# Tuning a minibinder against a winged helix-turn-helix regulator

The target is a winged helix-turn-helix transcriptional regulator from Actinomycetes.

Target sequence: MLFAGTAAVGPGERYEYQYGLETAHLLDVDWTAYAETLASLGNPVRLSILRAVLGGTETVAQLVEELGAGTAGQIYHHVNQLLAQGWLAAHARSRYRIPAPRVIPLLAILTAATGGN

Starting binder sequence: SSASLGKKLARFANKVEAKAYAFFDKPNAESLKQLKRLKKRALKFLRKLLKKTKDPKDRKQVRRAIRKTKKIFKFVIKEMKELIEEERERRRQ

Predicted structure:
């Protein structure tokens, strides 16, 4: 099982990633261990946060204004859930990014979710 | 029952978490003070509950709730301090 990708996302942001695991290995691990990481993506607000952050948005104040939904507290709650599962990281004081090694995997998950049709 | 305790602990955690995040509407020293007070009250309640809880399975649930509460407050207090410092720096400009 192999996936690879390149993406130009936002000004000056280019990502490359390649990752492979043998199918036999994947079938041998505990799949329930992935449940929280995948569930953190299963929310429209959290996906909108990730999309905005990929586009260059960094702060909760910017997210509140840009998304037009919820309070700062509600956005911080969603940010904390994404931080806990490694989809976001603080790269400076109260400024968030998707970690570089997680950008292509995120896009691969979304690509797979389209069903290929 | 153990299932009833788990449900009550989840409702408690949700209420405490919601109260904590509400303070981010006003990121200032008073909100930080109130966050620390909320943390102290929440942990005091859970530790008192742990003392009164005898069943080992139930005690494990209460200990998990204590750990989750500590983690939540570690995050929200850190973020509140950073927001307060950012505002202080902005005012110096």
């Amino acid at each position: 099982m192999l996936f690879a990708g390149t993406a130009a996302v936002g000004p000056g942001e280019r990502y490359e990633y390649q990752y492979g695991l043998e199918t036999a290995h994947l079938l041998d691990v505990d799949w329930t261990a992935y449940a929280e990481t995948l569930a953190s993506l299963g929310n429209p607000v959290r996906l909108s946060i990730l999309r905005a952050v990929l586009g260059g948005t960094e702060t909760v104040a910017q997210l509140v204004e840009e998304l037009g939904a919820g309070t700062a507290g509600q956005i911080y709650h969603h940010v904390n859930q994404l931080l806990a599962q490694g989809w976001l990281a603080a790269h400076a004081r109260s400024r968030y990014r998707i970690p570089a090694p997680r950008v292509i995997p995120l896009l691969a998950i979304l690509t797979a979710a389209t069903g290929g049709n | 029952s153990s299932a009833s305790l788990g449900k009550k602990l989840a409702r408690f955690a949700n209420k405490v978490e919601a109260k904590a995040y509400a303070f981010f509407d006003k990121p200032n020293a008073e909100s930080l003070k109130q966050l620390k007070r909320l943390k102290k009250r929440a942990l005091k309640f859970l530790r008192k509950l742990l003392k009164k809880t005898k069943d080992p399975k139930d005690r494990k649930q209460v200990r998990r709730a204590i750990r989750k509460t500590k983690k939540i407050f570690k995050f929200v207090i850190k973020e509140m301090k950073e927001l307060i410092e950012e505002e202080r720096e902005r005012r110096r400009q």

All structures and outcomes here were computed, and none was measured in an experiment.

## Binder helix 1 and the target surface around Tyr76

The first mutant, F24Y, came out far behind the starting design in the prediction. Phe24, on the binder's first helix, had rested against the target's Tyr76, and with tyrosine there the binder could not be placed reliably on the target. Tyrosine adds only a hydroxyl to the ring, but that group needs both room and a hydrogen-bonding partner. The site may have offered neither, although an uncertain model could not show this directly.

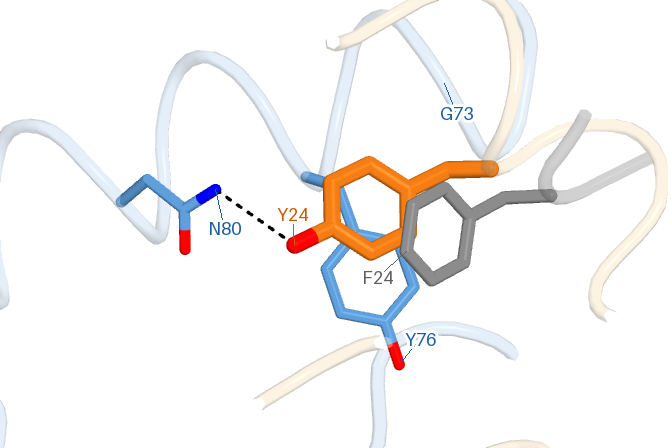
F24Y near the target's Gly73, Tyr76 and Asn80, with the old side chain in gray, the new one in orange and target residues in blue. In every panel, a dashed line is a polar contact in that particular model; a bond that most other predictions lack is treated as absent in the text.

With F24L, the modelled interface improved greatly. Leu24 kept the contact that phenylalanine had made with the target's Tyr76, and the neighbouring binder residue, Asp25, gained a hydrogen bond to the backbone of the target's Gly73. Taken with the tyrosine result, this suggested a tight, nonpolar site, where a smaller side chain might let the helix settle closer. F24L was carried forward, and this mutant became the current lead.

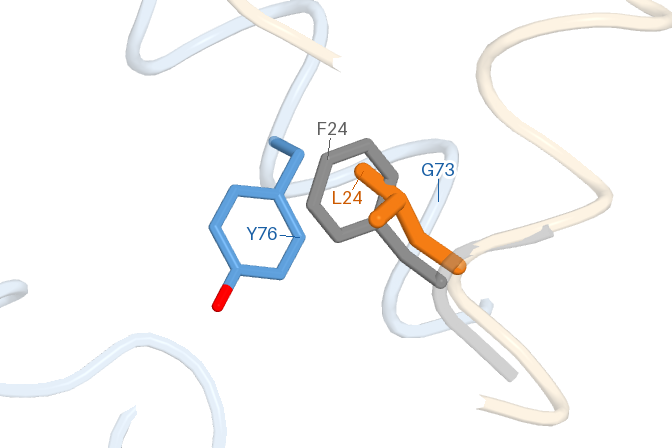
F24L beside the target's Gly73 and Tyr76.

Y21F ranked about level with the current lead. The binder's Tyr21, one helical turn from Leu24, had lain against the target's Gly73, Tyr76 and His77 and formed a hydrogen bond to Asn80. Phenylalanine touched the same residues without that bond, while the binder's Glu17 picked up a hydrogen bond to His77. The ring therefore seemed to matter more than its hydroxyl, though the new bond may have offset a small loss. The lead kept its tyrosine.

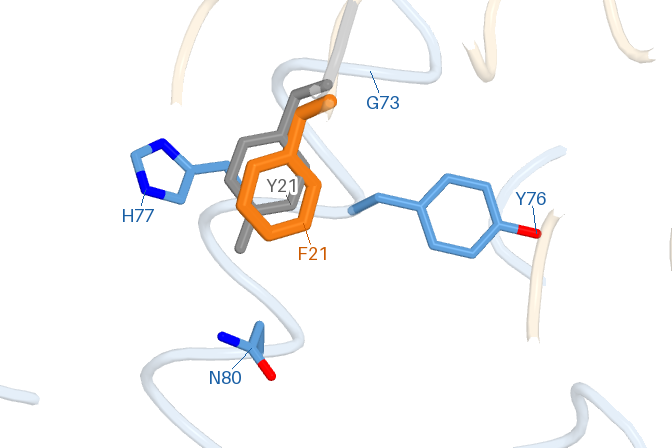
Y21F among the target's Gly73, Tyr76, His77 and Asn80.

The mutant D25T scored far below the current lead. The binder's Asp25 had been hydrogen-bonded to the target's Thr71 and to the backbone of Ala72 and Gly73, where a loop gives way to a helix. With threonine, the prediction found no dependable arrangement of the two proteins. Backbone NH groups at the start of a helix lack partners within that helix, and a negatively charged carboxylate suits them well. Threonine, neutral and shorter in reach, probably could not fill that role.

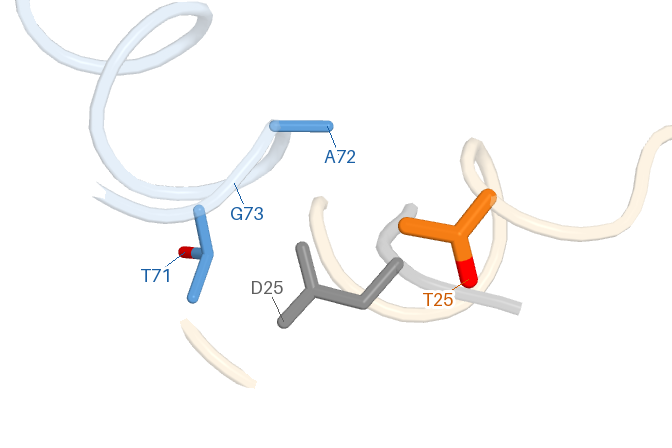
D25T next to the target's Thr71, Ala72 and Gly73.

Y21W was also far inferior by the score. Like the tyrosine it replaced, the binder's Trp21 lay against the target's Gly73, Tyr76 and His77. It still touched Asn80, but its hydrogen bond went to His77 instead. These contacts did not account for so large a drop. One possibility is that the double ring was too bulky for a site that accepted tyrosine and phenylalanine, a reminder that a side chain can touch all the same neighbours and still fit poorly.

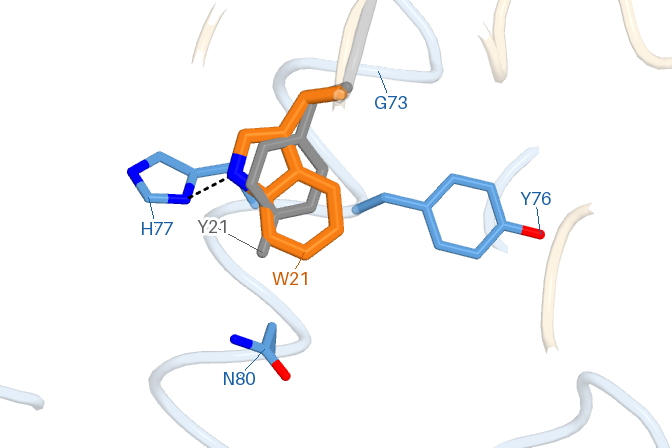
Y21W with the target's Gly73, Tyr76, His77 and Asn80.

## Binder helix 3 and the target's Arg93, Ser94 and Tyr96

E82F ranked higher than the current lead. Glu82, on the binder's third helix, had leaned against Arg93 and hydrogen-bonded to Ser94, both in a loop of the target. Phenylalanine gave up the hydrogen bond and made close contact with both residues, and the binder's Glu85 gained a salt bridge to Arg93. An aromatic ring can lie favorably along an arginine side chain, so the gain may have come from covering more of the loop while another glutamate paired with its charge. The lead now carried F24L+E82F.

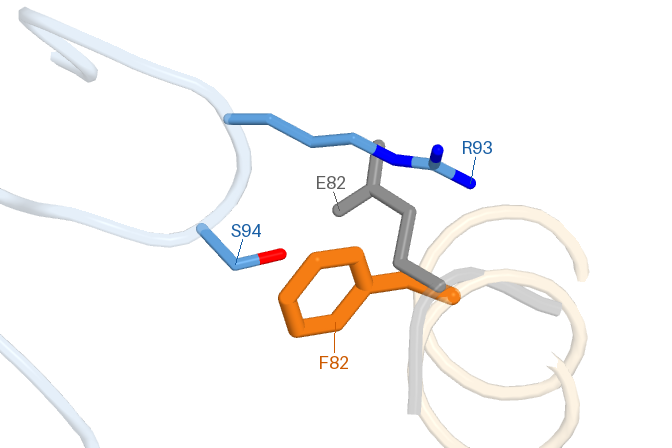
E82F beside the target's Arg93 and Ser94.

The triple mutant I72K+L83K+E85D fell far behind in the prediction. All three mutations lay on the binder's third helix, where Ile72 had only grazed the target's Asn80, Leu83 had sat against Tyr76, and Glu85 had paired with Arg93. The mutant yielded no trustworthy model of the complex. Lysine brought charge into a nonpolar contact at position 83, and aspartate shortened the reach toward Arg93. Either could have done harm, as could Lys72, and their effects could not be separated.

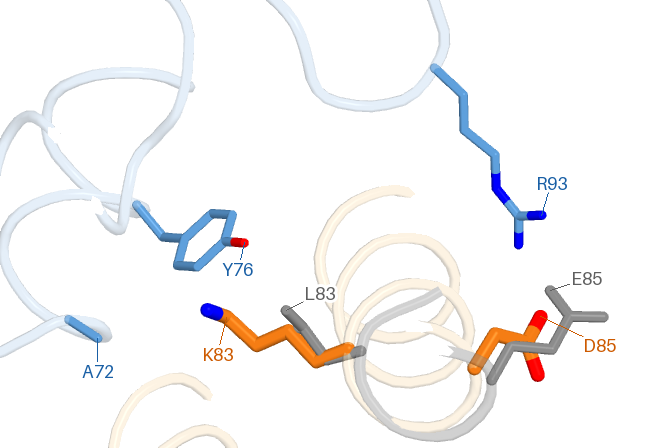
L83K and E85D, overlaid on the lead's pose, with the target's Ala72, Tyr76 and Arg93.

After E79H, the modelled interface deteriorated sharply. The binder's Glu79 had lain along the target's Tyr76 and formed hydrogen bonds to Ser94 and Tyr96, linking the target's helix to a nearby loop and strand. With histidine, the binder's position became uncertain. Histidine can form hydrogen bonds too, but its rigid, usually neutral ring was probably a poor substitute for a carboxylate at the end of a flexible chain.

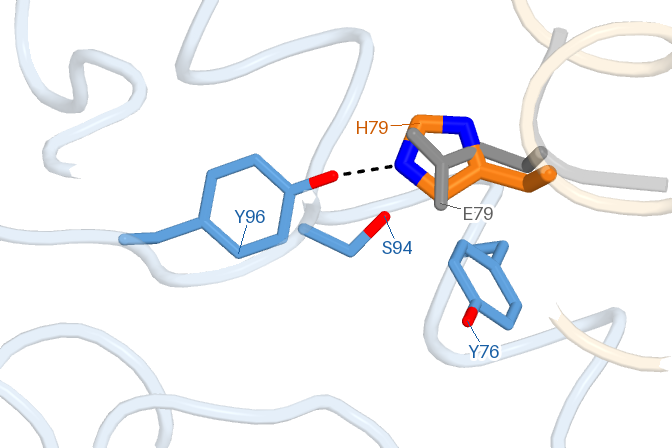
E79H among the target's Tyr76, Ser94 and Tyr96.

## The centre and margins of the two-helix face

A18K left the score essentially unchanged, and the lead kept its alanine. Position 18 lies on the binder's first helix, and neither alanine nor lysine made a consistent contact with the target from there. The added length and positive charge apparently had nothing on the target to help or hinder.

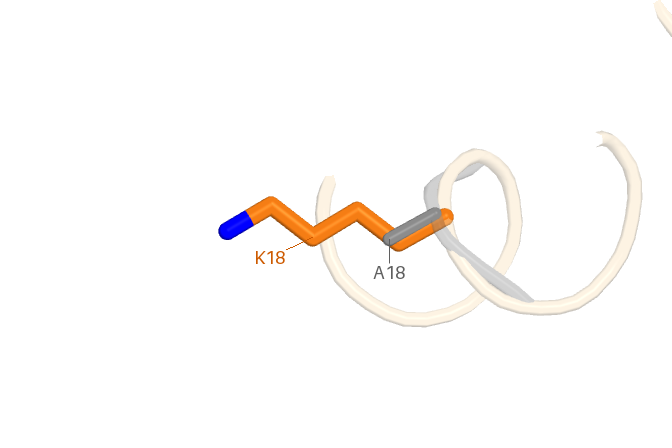
A18K, with no target residue near enough to be drawn.

F75K ranked far lower than the current lead. Phe75, on the binder's third helix, had nestled against Tyr76, Asn80 and Leu83 of the target's helix, and the lysine mutant had no well-defined docking position. The mutation removed a broad nonpolar surface and introduced a charge that is costly to withdraw from water. With no acidic residue among those partners to compensate, this patch probably needed a hydrophobic side chain.

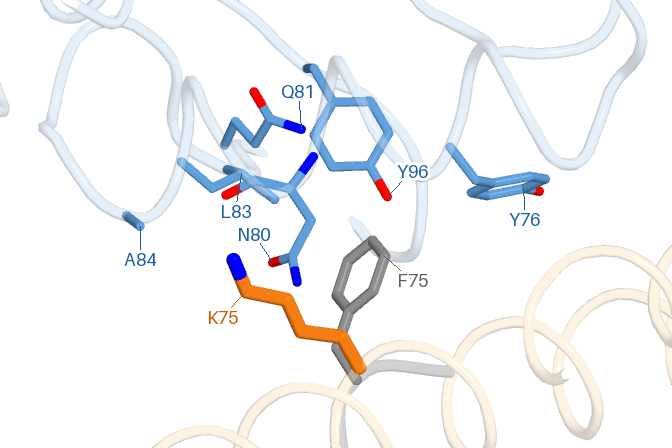
F75K, overlaid on the lead's pose, near target residues including Tyr76, Asn80, Leu83 and Tyr96.

The mutant K68R came out about even with the current lead and was not adopted. At this position on the binder's third helix, neither lysine nor arginine held a lasting contact with the target. The exchange preserved both the positive charge and a long, flexible side chain, which may explain why so little changed.

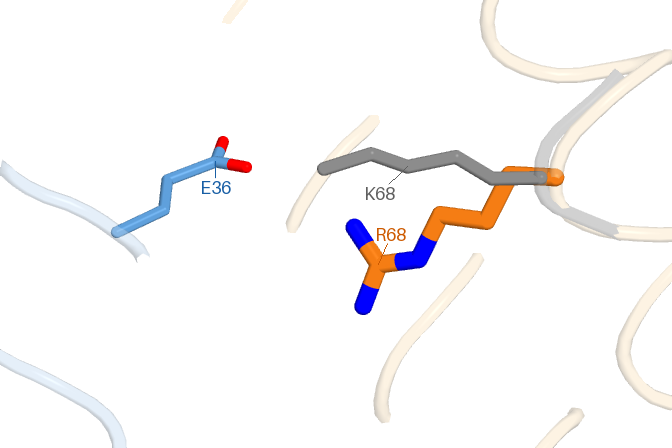
K68R and the target's Glu36.

With Y21S, the design scored far below the current lead. Tyr21 had spanned the target's Gly73, Tyr76 and His77 and hydrogen-bonded to Asn80, whereas serine left the complex without a reliable predicted structure. This mutation complemented Y21F: keeping the ring without the hydroxyl had been tolerated, but keeping a hydroxyl without the ring was not. Because glycine has no side chain, Gly73 likely left a shallow hollow on the target's helix that a single ring filled well.

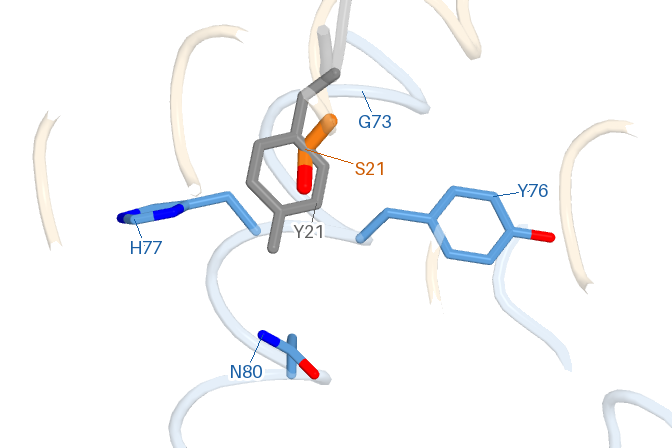
Y21S with the target's Gly73, Tyr76, His77 and Asn80.

E79A proved far inferior by the score. The binder's Ala79 still touched the target's Tyr76, but the hydrogen bonds to Ser94 and Tyr96 were gone. Contacts on the binder's first helix shifted as well: Leu24 now met the target's Gly73, and Asp25 met Thr71 but lost its hydrogen bond to the backbone of Ala72. Since alanine is too small to crowd the site, bulk alone was unlikely to explain the trouble at position 79. The glutamate's polar bonds appeared important in themselves, perhaps also for holding the binder's orientation.

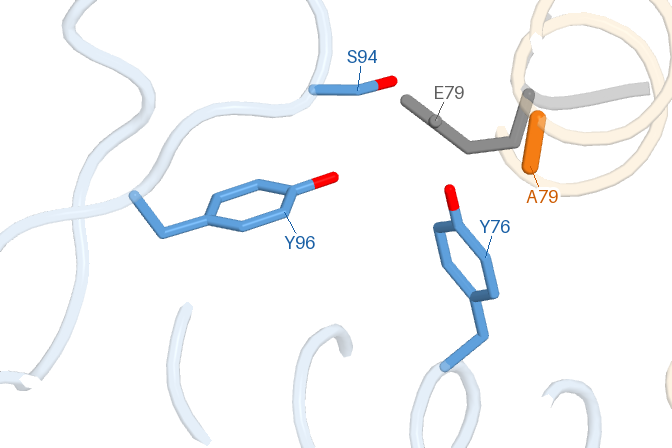
E79A beside the target's Tyr76, Ser94 and Tyr96.

D25N came out far behind in the prediction. The binder's Asp25 had hydrogen-bonded to the backbone of the target's Ala72 and Gly73, and with asparagine no convincing complex emerged. Asparagine has nearly the same size and shape, but it replaces one accepting oxygen with a donating NH2 group and loses the charge. Together with D25T, this suggested that the start of the target's helix called for a carboxylate, and that polarity alone was insufficient.

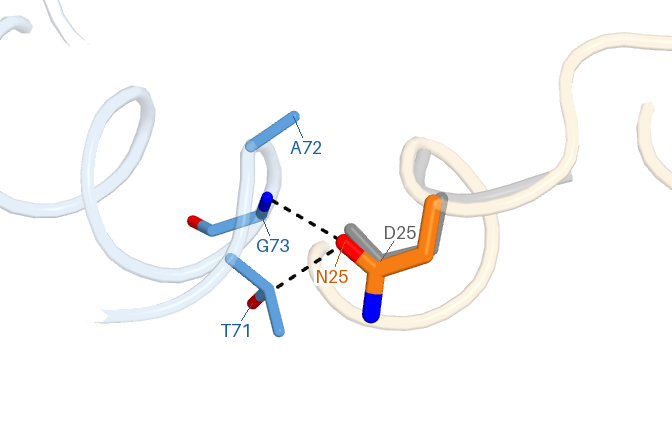
D25N next to the target's Thr71, Ala72 and Gly73.

The modelled interface deteriorated badly with E79Y. In the lead, Glu79 had bridged the target's Ser94 and Tyr96 while resting on Tyr76; the tyrosine mutant could not be docked with any certainty. A hydroxyl at the far end of a large ring presumably could not reproduce the carboxylate's geometry. Histidine, alanine and tyrosine differ widely, yet each cost a great deal here, pointing to the loss of glutamate as the shared cause.

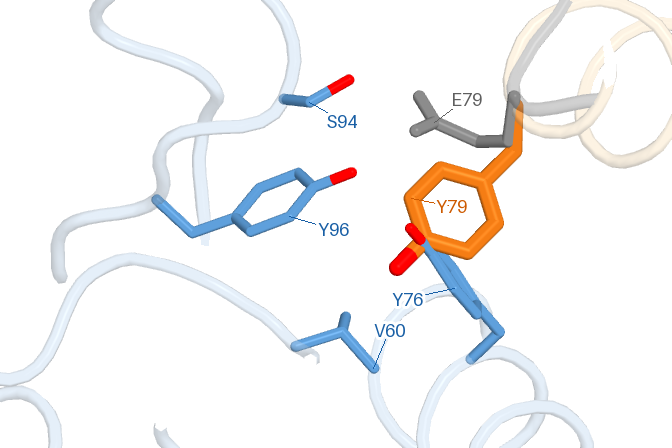
E79Y, overlaid on the lead's pose, with the target's Val60, Tyr76, Ser94 and Tyr96.

## Combined mutations across helices 1 and 3

E17Q+K68L+F75T ranked far lower than the current lead. In the lead, the binder's Glu17 had only brushed the target's His77, Lys68 had lacked a regular partner, and Phe75 had fitted against Tyr76, Asn80 and Leu83. The mutant's placement on the target was unreliable. Trading the Phe75 ring for a small polar threonine was the most plausible cause, given the result of F75K, but the other two mutations were not tested alone and may have contributed.

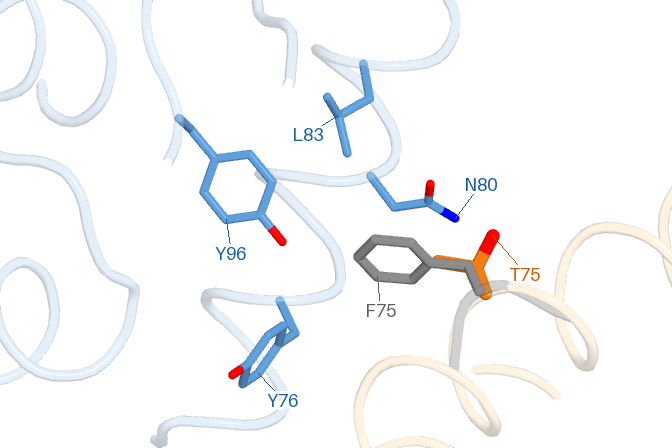
F75T, overlaid on the lead's pose, with the target's Tyr76, Asn80, Leu83 and Tyr96.

S4A+Y21F+I72M scored above the current lead. The binder's position 4 made no consistent target contact before or after, and Met72 only skimmed the target's Asn80, as isoleucine had. Phe21 lost the hydrogen bond to Asn80 but lay against that residue, Gly73, Tyr76 and His77. Elsewhere on the binder, Glu17 settled against the target's His77, Lys68 formed a salt bridge to Glu36, and Glu79 added a hydrogen bond to Tyr76.

These gains at unchanged residues suggested a subtle adjustment in how the helices sat. Y21F alone had been neutral in an earlier lead, and no single mutation could be credited with the improvement. All three were carried forward into the new lead.

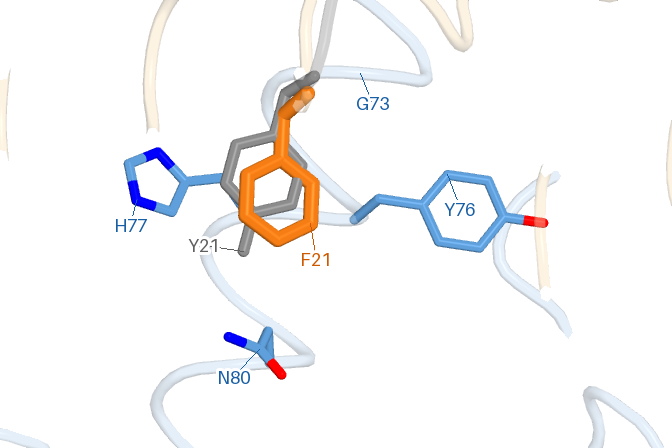
Y21F, from the combined mutant, among the target's Gly73, Tyr76, His77 and Asn80.

The mutant F21R+E79D+F82R was far inferior to the current lead by the score. The binder's Phe21 had covered the target's Gly73, Tyr76, His77 and Asn80; Glu79 had hydrogen-bonded to Tyr76, Ser94 and Tyr96; and Phe82 had lain against Arg93 and Ser94. With all three changed, the prediction settled on no credible complex. Arg21 put charge where a ring had fitted, Asp79 shortened the carboxylate's reach, and Arg82 risked repelling the target's Arg93. Each was a plausible liability, but none was isolated.

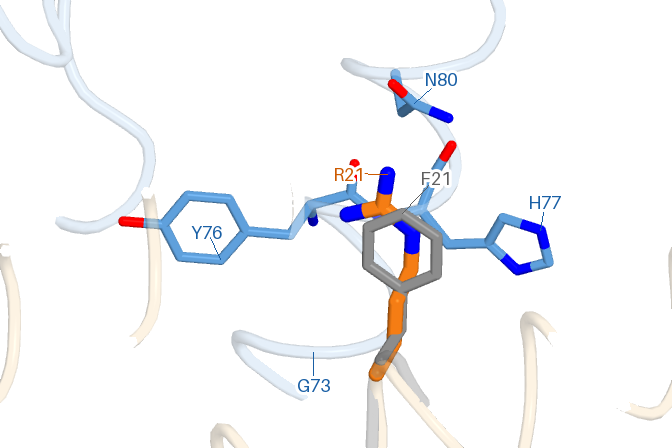
F21R, overlaid on the lead's pose, with the target's Gly73, Tyr76, His77 and Asn80.

## The assembled interface

The best design overall carried S4A+Y21F+F24L+I72M+E82F. It ranked far higher than the starting binder, and its interface was predicted with confidence.

Final binder sequence: SSAALGKKLARFANKVEAKAFAFLDKPNAESLKQLKRLKKRALKFLRKLLKKTKDPKDRKQVRRAIRKTKKMFKFVIKEMKFLIEEERERRRQ

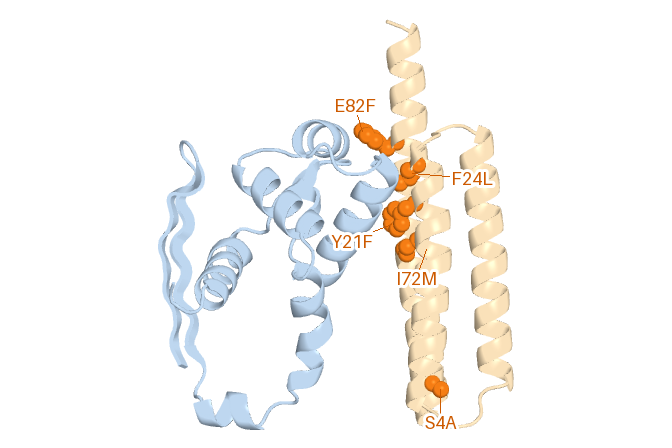
The whole final complex, with the target in pale blue, the binder in pale orange and the side chains that differ from the start as orange spheres.

The predictions favored a binder that surrounded the target's Tyr76 with nonpolar side chains from two helices. Binder position 21 preferred a single aromatic ring, phenylalanine or tyrosine, over tryptophan or serine. Position 24 did best with leucine and poorly with tyrosine. Phe75 covered the target's Tyr76, Asn80, Leu83 and Tyr96, and the binder's Leu83 also met Tyr76, though it was never varied alone.

Two binder carboxylates flanked this core: Asp25, at the target's Thr71 and the backbone of Ala72 and Gly73, and Glu79, among Tyr76, Ser94 and Tyr96. Every replacement tried at either position ranked far lower. At the edge, the predictions favored phenylalanine at binder position 82, against the target's Arg93 and Ser94. The binder's Glu85, Lys68 and Glu17 paired with Arg93, Glu36 and His77, respectively, although their individual worth was not established.

For strong predicted binding, the changes to avoid were extra bulk at positions 21 and 24, loss of the ring at 21 or 75, charge in the nonpolar core, and any substitute for Asp25 or Glu79, even one as similar as asparagine is to aspartate.